The target was the nuclear transport factor 2 family protein from Planococcus.

Target sequence (residues named without a prefix): MANVNSEKFFKEMNVAFVIGDLDFIEKHIADDVVWKMEGEETIEGKQQFLDYVGSMDSDHDVKVTIDHVRSDGLHATVTGKMTIDDKKGLVKSYSYQDIYEMDREEAGKIVSLTSTTQEES

Starting antibody Fv (heavy chain H: and light chain L:, each numbered sequentially): VH: QVQLVQSGAEVKKPGSSVKVSCKASGGTSSNYLASWVRQAPGQGLEYLGYIIAEFGSTNYNEKFKGRVTITADKSTSTAYMELSSLRSEDTAVYYCARHDLSEYSMGNFPEVWGQGTMVTVSS VL: DVVMTQSPLSLPVTLGQPASISCRSSQSRLEIIMKRYLNWFQQRPGQSPRRLIYKGSNRDSGVPDRFSGSGSGTDFTLKISRVEAEDVGVYYCMQYLRYPETFGQGTKLEIK

Predicted complex (target, then binder):
């Protein structure tokens, strides 16, 4: 009975990105999913999407928080902040925004993700 | 430092259930992943499943999906694993492990293990 | 399930000598990224497991620098440059790229 497109779902998806939970992600993205990241090439297709998530590697400690989650079932926005500690005395802060498009209002799959980040100094 | 303390050893009959607890002490958050792993005598490690405490979301090893239930009580910082329809081959030490999701790098989370709980199933 | 195959299963070593343990994954579809999801654990006699290495090559906090991990694709190695008495125990590789998480069979390190 769970509503897959709820605010809870998008919070869970955010955690899945952070922990690299590829099985959860694969289950909930469409075969023809696209990931648009400003200033970078668009990633097209489920395999390329999963490869990108798994290849996100960091020698840094990253804290991620969520400021806002809004979902109407077909579209969702997640915003928050990241702090990245290079473990050499430099800590940088970023704000991020992820905009999701779903193929249906309930028990849907992600068809599009648009991500932006901005350094906050 | 966070420490995980598990409930005591149990002796069970076939067909019964066991519920093992795993309580965190020390400055813990409600944002964690709790895993359960078991080890039969003289054998290797076997993963049972996990829960993400904040959401109550679970994932179970399909081998145990019909018999294992993992829960978390955020107010007491305690995770539970219940295994039903016990058989002799379920005799093992059951470990909990916790990953603190509030202090992490991408792909690396602080990891703490409980002391283990011996569950013996004998006819 | 992804099968993790360790070799050798028994490893007697003279104090002060190096030790090397291999781990091979049956998972090939996402082999380029397997390293990120490859951990090594140590279990000393009578104790709980302890993570030594994460993401294939990064030492966990408090792990001596005589421990190192390497590898890529489906083949990974844990090395101990100079074995000490406290290193006795069983070593496991583990993957969590695909559910369920799976461990290798374990390699029992003994002092000879």
């Amino acid at each position: 009975m769970a509503n897959v497109n709820s605010e809870k779902f998008f919070k869970e998806m955010n955690v899945a990105f952070v922990i690299g939970d590829l099985d959860f992600i694969e289950k909930h993205i469409a075969d023809d999913v696209v990931w648009k990241m400003e200033g970078e090439e668009t990633i097209e297709g489920k395999q390329q999407f999963l490869d990108y998530v798994g290849s996100m590697d960091s020698d840094h400690d990253v804290k991620v928080t969520i400021d806002h989650v809004r979902s109407d079932g077909l579209h969702a926005t997640v915003t928050g902040k990241m702090t990245i500690d290079d473990k050499k005395g430099l800590v940088k802060s970023y704000s991020y925004q992820d905009i999701y498009e779903m193929d249906r209002e309930e028990a849907g799959k992600i068809v599009s993700l648009t991500s932006t980040t901005q350094e906050e100094s | 430092q966070v420490q995980l303390v598990q409930s005591g050893a149990e002796v069970k009959k076939p067909g019964s259930s066991v519920k093992v607890s795993c309580k965190a002490s020390g400055g813990t958050s409600s944002n964690y992943l709790a895993s359960w792993v078991r080890q039969a005598p003289g054998q290797g490690l076997e993963y049972l499943g996990y829960i993400i405490a904040e959401f109550g979301s679970t994932n179970y090893n399909e081998k145990f999906k019909g018999r294992v239930t993992i829960t978390a009580d955020k107010s007491t910082s305690t995770a539970y694993m219940e295994l039903s329809s016990l058989r002799s081959e379920d005799t093992a030490v059951y470990y909990c492990a916790r990953h603190d999701l509030s202090e992490y790098s991408m792909g690396n989370f602080p990891e703490v293990w409980g002391q283990g709980t011996m569950v013996t199933v004998s006819s | 399930d992804v099968v993790m195959t360790q070799s050798p299963l028994s490893l007697p070593v003279t104090l002060g000598q190096p030790a090397s343990i291999s781990c091979r994954s049956s998972q090939s579809r996402l082999e380029i990224i397997m390293k990120r999801y490859l951990n090594w654990f140590q279990q000393r006699p009578g104790q709980s497991p302890r993570r030594l290495i994460y993401k294939g090559s990064n030492r966990d906090s408090g792990v001596p620098d005589r421990f190192s991990g390497s590898g890529s694709g489906t083949d990974f190695t844990l090395k101990i440059s100079r074995v000490e008495a406290e290193d006795v125990g069983v070593y496991y590789c583990m993957q969590y790229l695909r559910y369920p998480e799976t461990f290798g069979q374990g390699t029992k390190l003994e002092i000879k």

All structures and binding outcomes here were computed predictions, and none was measured in an experiment.

## Trial 1

H:Tyr104Trp and L:Ile33Tyr enlarged two side chains, of which the tyrosine had rested on target Val18 and the isoleucine on Gly54 and Ser55. The pair ranked about level with the starting design, which remained the incumbent. The tryptophan added Val15 and Lys63 to its contacts and the new tyrosine hydrogen-bonded to Asp51. Losses elsewhere may have offset these gains, as H:Met106 left Val18 and L:Arg98 lost its salt bridge to Glu26.

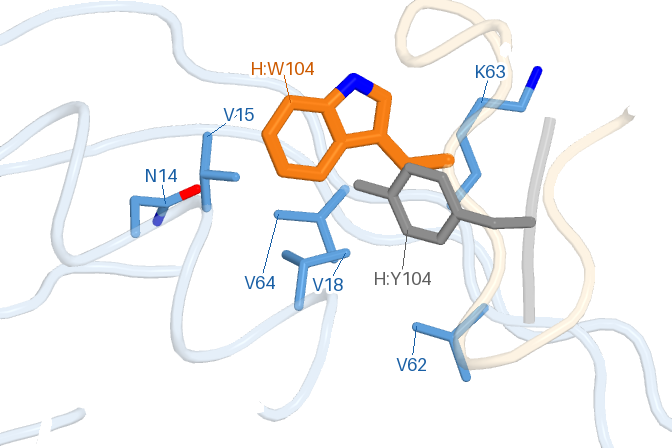
H:Tyr104Trp, with the old side chain in gray, the new one in orange and target residues, including Val15, Val18 and Lys63, in blue. In every panel, a dashed line is a polar contact in that particular model; the description keeps to bonds found in a majority of the models.

## Trial 2

L:Tyr37Leu replaced a CDR-L1 residue that hydrogen-bonded to the Gly20 backbone and lay against Gly20, Leu22 and Gly54. Alongside it, L:Tyr54Phe altered a framework residue that only grazed Lys87. Predicted binding was much weaker. The model found no reliable placement for the complex, so new contacts could not be read. Leucine has neither a ring nor a hydroxyl, making position 37 the likelier cause.

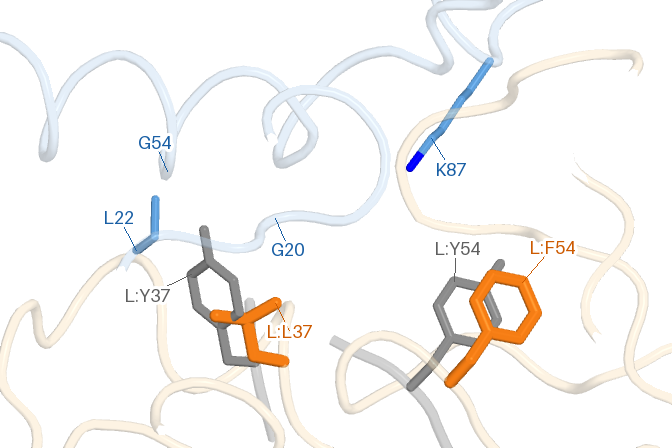
L:Tyr37Leu and L:Tyr54Phe with target Gly20, Leu22, Gly54 and Lys87.

## Trial 3

L:Tyr37Leu again removed the tyrosine bonded to Gly20, this time with H:Ser102Glu at a CDR-H3 position lacking any stable target contact. The variant underperformed in silico, and its binding geometry was also uncertain. The shared substitution pointed to a need for L:Tyr37, although neither trial isolated it.

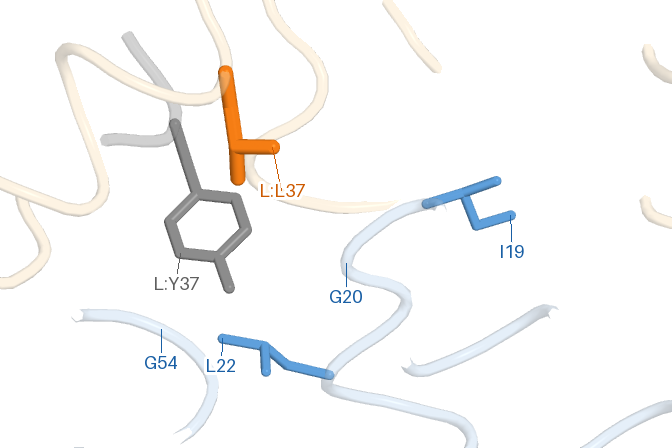
L:Tyr37Leu with target Ile19, Gly20, Leu22 and Gly54.

## Trial 4

H:Ser102Arg changed the same unengaged serine, while L:Arg36Thr shortened a side chain that hydrogen-bonded to the Val53 backbone and touched Gly54. The predicted effect was negative. The new arginine merely brushed Thr65, the threonine bonded to the Gly54 backbone, and L:Tyr99 lost its hydrogen bond to Asp21. Threonine may have been too short to stand in for L:Arg36.

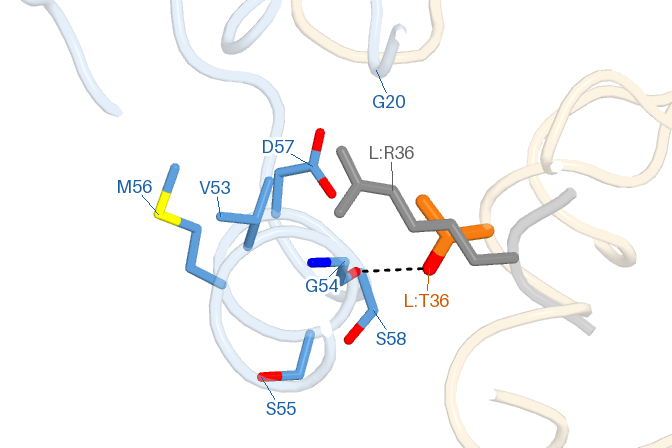
L:Arg36Thr with target Gly20 and the stretch from Val53 to Ser58.

## Trial 5

Two conservative substitutions were made in CDR-H3: H:Leu101Ile, where leucine skimmed Val15 and Ile19, and H:Phe109Tyr, where phenylalanine sat against Val18 and Ile19. Predicted binding was essentially unchanged, and the incumbent stayed. The isoleucine lightly touched Val15 and the tyrosine kept Ile19, suggesting that this hydrophobic patch tolerated similar shapes.

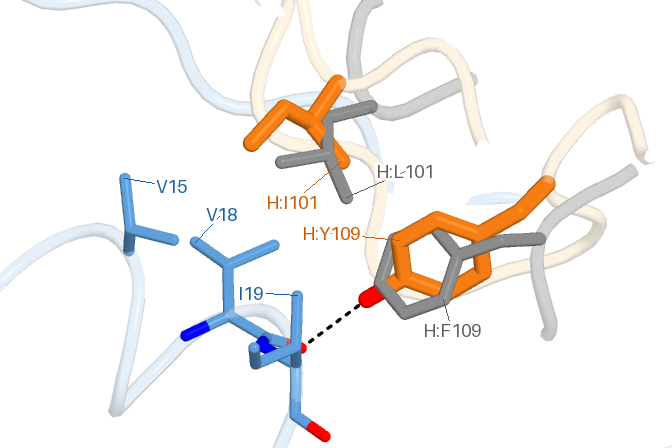
H:Phe109Tyr and H:Leu101Ile with target Val15, Val18 and Ile19.

## Trial 6

H:Phe55Gln and H:Phe109Val removed two aromatic rings. H:Phe55 had covered Lys8, Lys11, Glu12 and Val15, with its backbone bonded to Lys8, while H:Phe109 had covered Val18 and Ile19. The design ranked worse. Glutamine retained only Glu12, valine made no lasting contact, and the bond from L:Tyr99 to Asp21 disappeared. The smaller residues probably buried less of this target helix, though their separate costs were unknown.

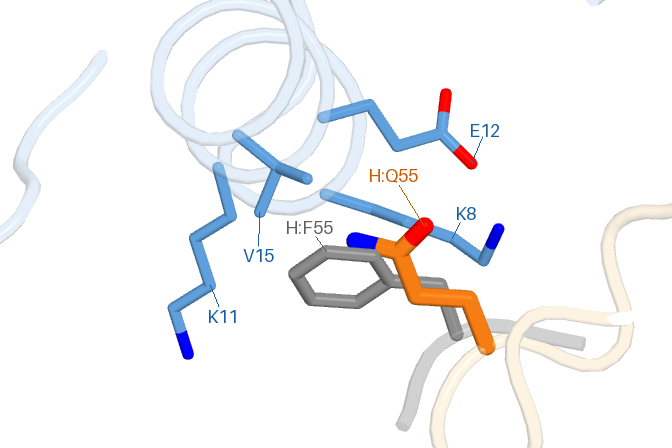
H:Phe55Gln with target Lys8, Lys11, Glu12 and Val15.

## Trial 7

L:Ile32His changed a single CDR-L1 residue that had no consistent contact with the target. It outperformed the starting design in silico and became the incumbent. The histidine formed a hydrogen bond to Asp51. Its ring can donate a hydrogen bond to a carboxylate, which the isoleucine side chain cannot, so the gain likely came from putting an idle position to use.

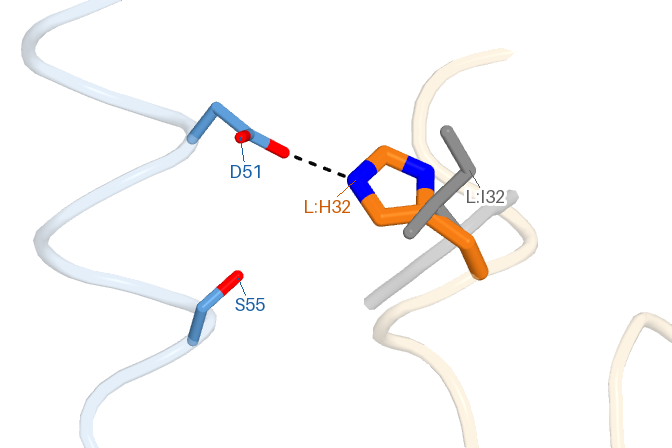
L:Ile32His with target Asp51 and Ser55.

## Trial 8

H:His99Val replaced a residue with no persistent target contact. With it came L:Tyr99Phe, at a residue that in the incumbent bonded only through its backbone, to Asp23. The predicted effect was positive, and both substitutions were carried forward. The valine still made no stable contact and the phenylalanine kept the same backbone bond, so the contacts explained neither the gain nor which substitution produced it.

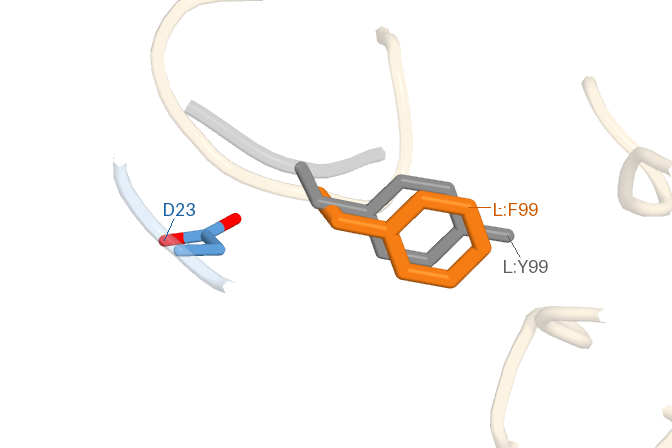
L:Tyr99Phe with target Asp23.

## Trial 9

L:Arg36Ile put a branched hydrophobic residue where arginine had hydrogen-bonded to the backbones of Val53 and Gly54 and leaned on Asp57. This variant was expected to be a much weaker binder. Isoleucine touched only Ser55. Neighboring L:Tyr37 gained contact with Gly54 but lost its bond to Gly20, and L:Lys55 no longer lay against Asp57. The exposed target backbone here appeared to need a long hydrogen-bond donor.

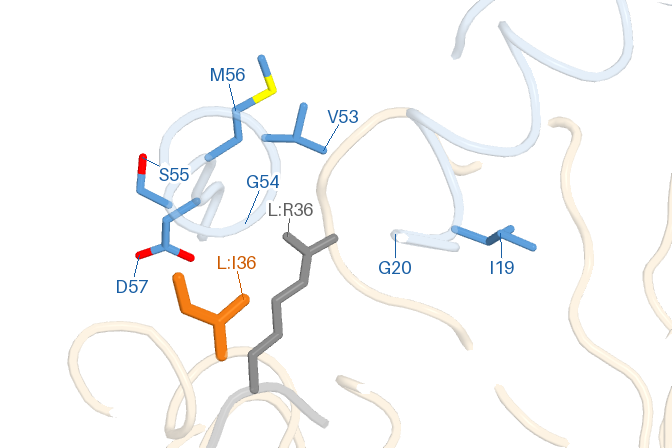
L:Arg36Ile with target Gly20, Val53, Gly54, Ser55 and Asp57.

## Trial 10

L:Arg36Gln and L:Tyr37Asp changed that arginine together with the tyrosine contacting Gly20 and Leu22. The pair ranked far worse than the incumbent. Glutamine bonded to the Gly54 backbone, and aspartate touched Leu22 but not Gly20. Despite some new contacts elsewhere, the L:Lys55 salt bridge to Asp57 and the L:Phe99 bond to Asp23 were lost. A carboxylate was plausibly ill suited to a hydrophobic spot on an acidic surface.

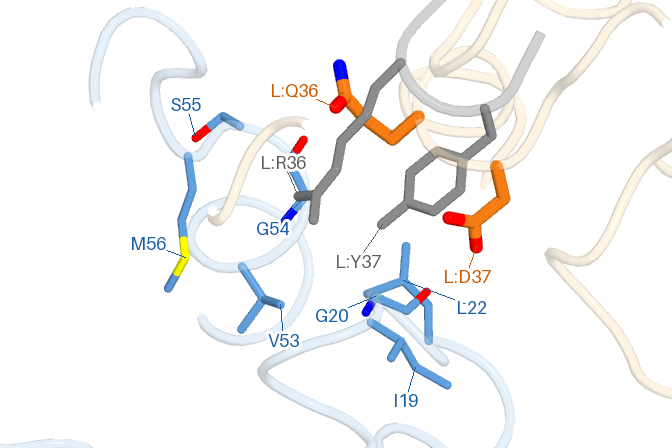
L:Arg36Gln and L:Tyr37Asp with target Gly20, Leu22, Val53 and Gly54.

## Trial 11

L:Ile33Leu reshaped a side chain resting on Gly54, and L:Phe99His replaced the CDR-L3 residue whose backbone bonded to Asp23. Predicted binding was stronger, making this the incumbent. Leucine reached both Gly54 and Ser55, while histidine kept the backbone bond, settled against Asp23 and hydrogen-bonded to Asp21. Nearby, L:Leu30 gained Leu50 and L:Leu97 left Leu22. A closer fit on the helix, a donor for Asp21, or both could have been responsible.

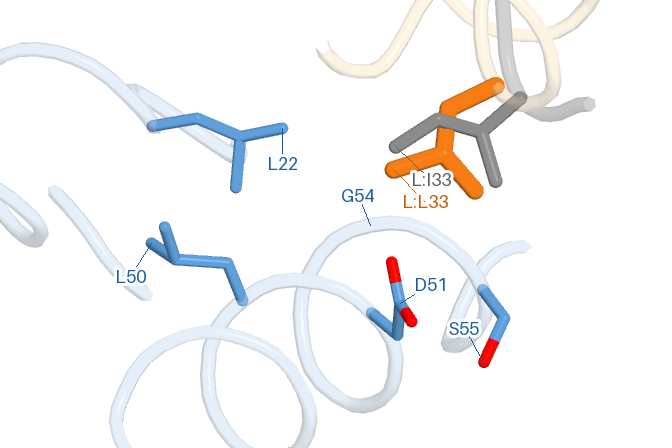
L:Ile33Leu with target Leu22, Leu50, Gly54 and Ser55.

## Trial 12

H:Tyr104Phe removed the hydroxyl from a tyrosine now bonded to the Val64 backbone, and L:His32Ile reverted the histidine bonded to Asp51. The combination underperformed in silico. Phenylalanine lay on Val18, isoleucine found no regular partner, and the contacts of L:Leu30 with Leu50 and L:Leu33 with Ser55 vanished. Losing the Asp51 bond probably mattered, given trial 7, but the missing hydroxyl may also have contributed.

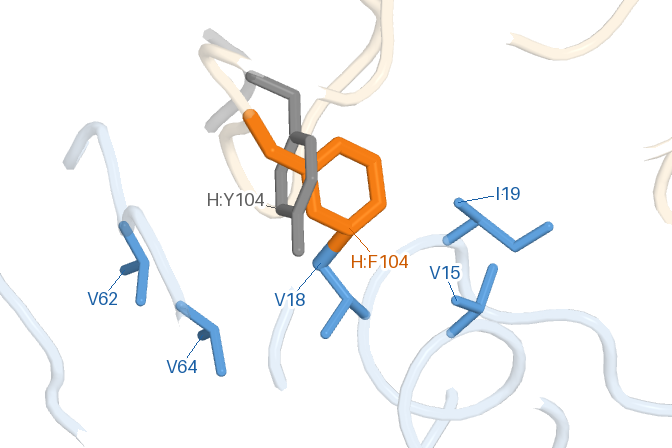
H:Tyr104Phe with target Val15, Val18 and Val64.

## Trial 13

L:Leu30Asn introduced an amide where leucine touched Leu22 and Leu50. The predicted effect was neutral, so it was not kept. Asparagine held on to Leu22 and hydrogen-bonded to Gln47. Among other shifts, L:Arg36 gained a salt bridge to Asp57 while L:Arg98 lost one to Glu26. The new polar contacts seemed roughly to repay those given up.

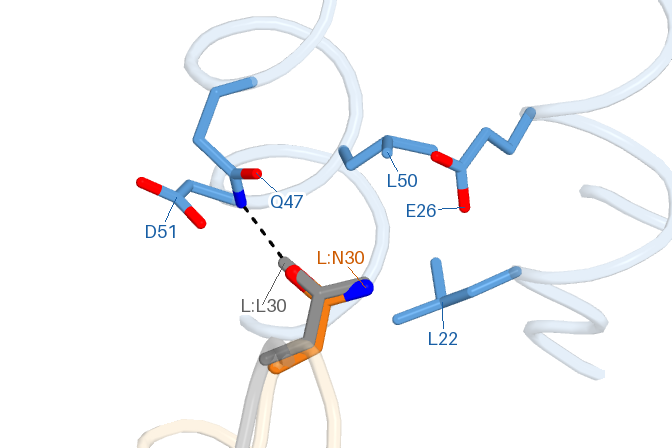
L:Leu30Asn with target Leu22, Gln47 and Leu50.

## Trial 14

L:Leu33Tyr placed a larger, aromatic residue where leucine met Gly54 and Ser55. It ranked worse. The tyrosine contacted Leu22 and Gly54 and hydrogen-bonded to Asp51, but L:His32 lost its own bond to that aspartate. L:Leu30 also left Leu50, and H:Phe55 left Glu12. Displacement of the histidine would fit trial 1, where a design with this tyrosine but without L:His32 showed no net cost.

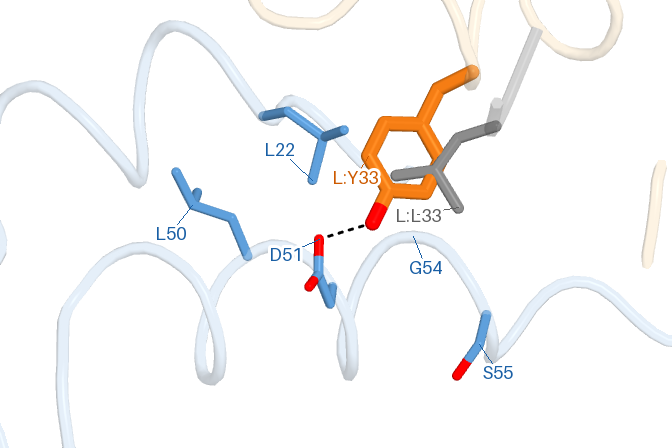
L:Leu33Tyr with target Leu22, Asp51, Gly54 and Ser55.

## Trial 15

L:Arg29Ile replaced an arginine salt-bridged to Glu26, and L:His32Lys replaced the histidine bonded to Asp51. The predicted effect was strongly negative. Isoleucine only grazed Gln47, whereas lysine formed a salt bridge with Asp51, and L:Arg36 and L:Leu97 added contacts with Gly54 and Leu22, respectively. The lost Glu26 pairing may have been costly, or flexible lysine may have fitted less well than histidine despite its charge.

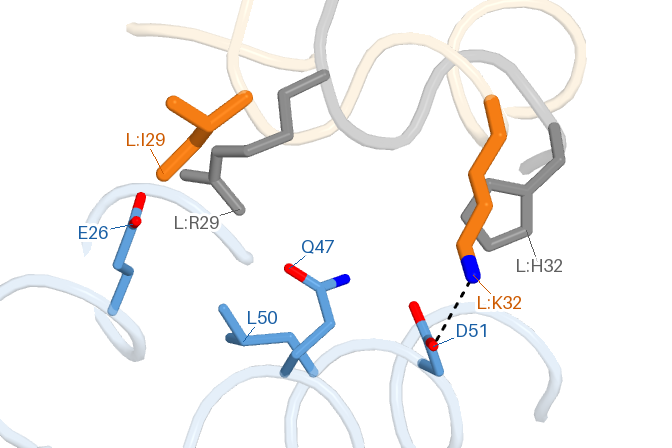
L:Arg29Ile and L:His32Lys with target Glu26, Gln47 and Asp51.

## Trial 16

H:Phe55Trp enlarged the ring lying on Lys11, Glu12 and Val15, while L:Arg36Thr replaced the arginine engaging Asp57 and the Val53 backbone. The result was expected to be a weaker binder. Tryptophan kept the backbone bond to Lys8 and rested on Lys8 and Lys11, leaving Glu12 and Val15. Threonine again bonded to the Gly54 backbone. The outcome matched earlier losses of L:Arg36, though the shifted ring could have shared the blame.

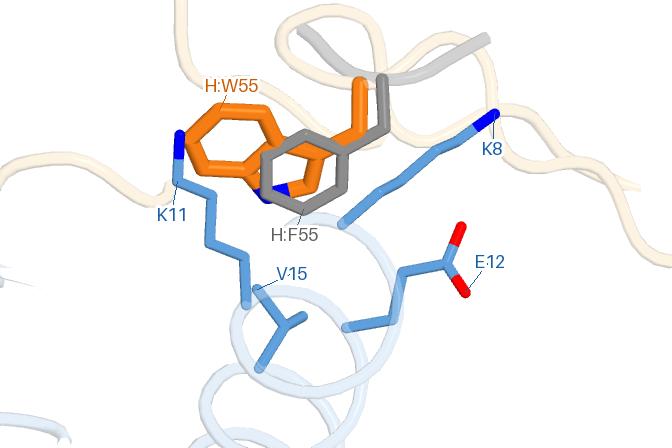
H:Phe55Trp with target Lys8, Lys11, Glu12 and Val15.

## Trial 17

L:Leu33Arg added a charge at the position over Gly54 and Ser55. L:Lys55His replaced a lysine that was salt-bridged to Asp57 and hydrogen-bonded to the Ser58 backbone. The design ranked about the same, leaving the incumbent in place. Arginine preserved the leucine's contacts and paired with Asp51, while histidine simply touched Ser58. L:Arg29 gained a salt bridge to Asp23 as L:Arg98 lost one to Glu26, so the charge pairings may have balanced out.

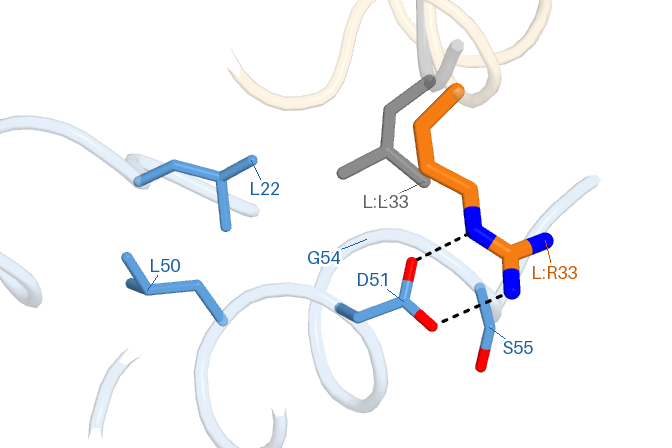
L:Leu33Arg with target Asp51, Gly54 and Ser55.

## The final design and what the predictions favored

The best design came from trial 11 and ranked far better than the start. It differed by H:His99Val, L:Ile32His, L:Ile33Leu and L:Tyr99His, the last reached by way of phenylalanine.

Final sequence: VH: QVQLVQSGAEVKKPGSSVKVSCKASGGTSSNYLASWVRQAPGQGLEYLGYIIAEFGSTNYNEKFKGRVTITADKSTSTAYMELSSLRSEDTAVYYCARVDLSEYSMGNFPEVWGQGTMVTVSS VL: DVVMTQSPLSLPVTLGQPASISCRSSQSRLEHLMKRYLNWFQQRPGQSPRRLIYKGSNRDSGVPDRFSGSGSGTDFTLKISRVEAEDVGVYYCMQYLRHPETFGQGTKLEIK

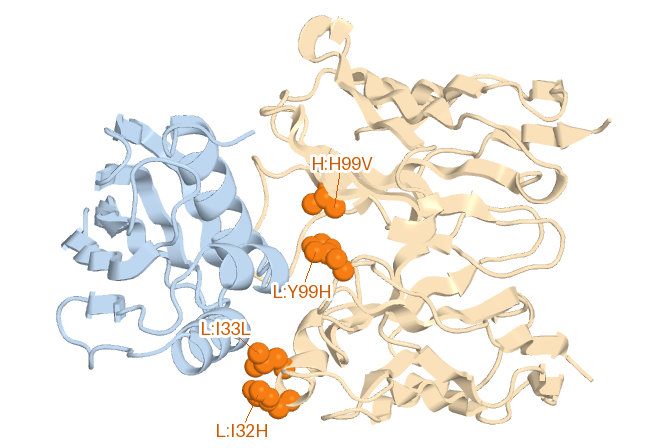
The whole final complex, with the target in pale blue, the binder in pale orange and the side chains that differ from the start as orange spheres.

The predictions favored a light chain offering hydrogen-bond donors and positive charges to an acidic surface. Histidines at L:32 and L:99 met Asp51 and Asp21, although only the first was tested alone. L:Arg29 and L:Arg98 paired with Glu26, the latter also with Asp23. L:Lys55 paired with Asp57, but could be exchanged without net cost when L:33 became arginine.

Against the target backbone at Val53 and Gly20, the preference was for the long donor L:Arg36 and the aromatic donor L:Tyr37, and every design that replaced either ranked worse. Leucine suited L:33, while L:30 accepted leucine or asparagine. On the heavy chain, the predictions favored aromatic cover for the helix from Lys8 to Ile19, with phenylalanine at H:55 and phenylalanine or tyrosine at H:109. H:Tyr104 added a bond to the Val64 backbone.

The computed results argued against shortening L:Arg36, putting leucine or aspartate at L:37, removing the rings at H:55 and H:109 together, combining L:Arg29Ile with L:His32Lys, or placing tyrosine at L:33 beside L:His32. A new hydrogen bond or salt bridge often brought no predicted gain when an existing one was lost with it.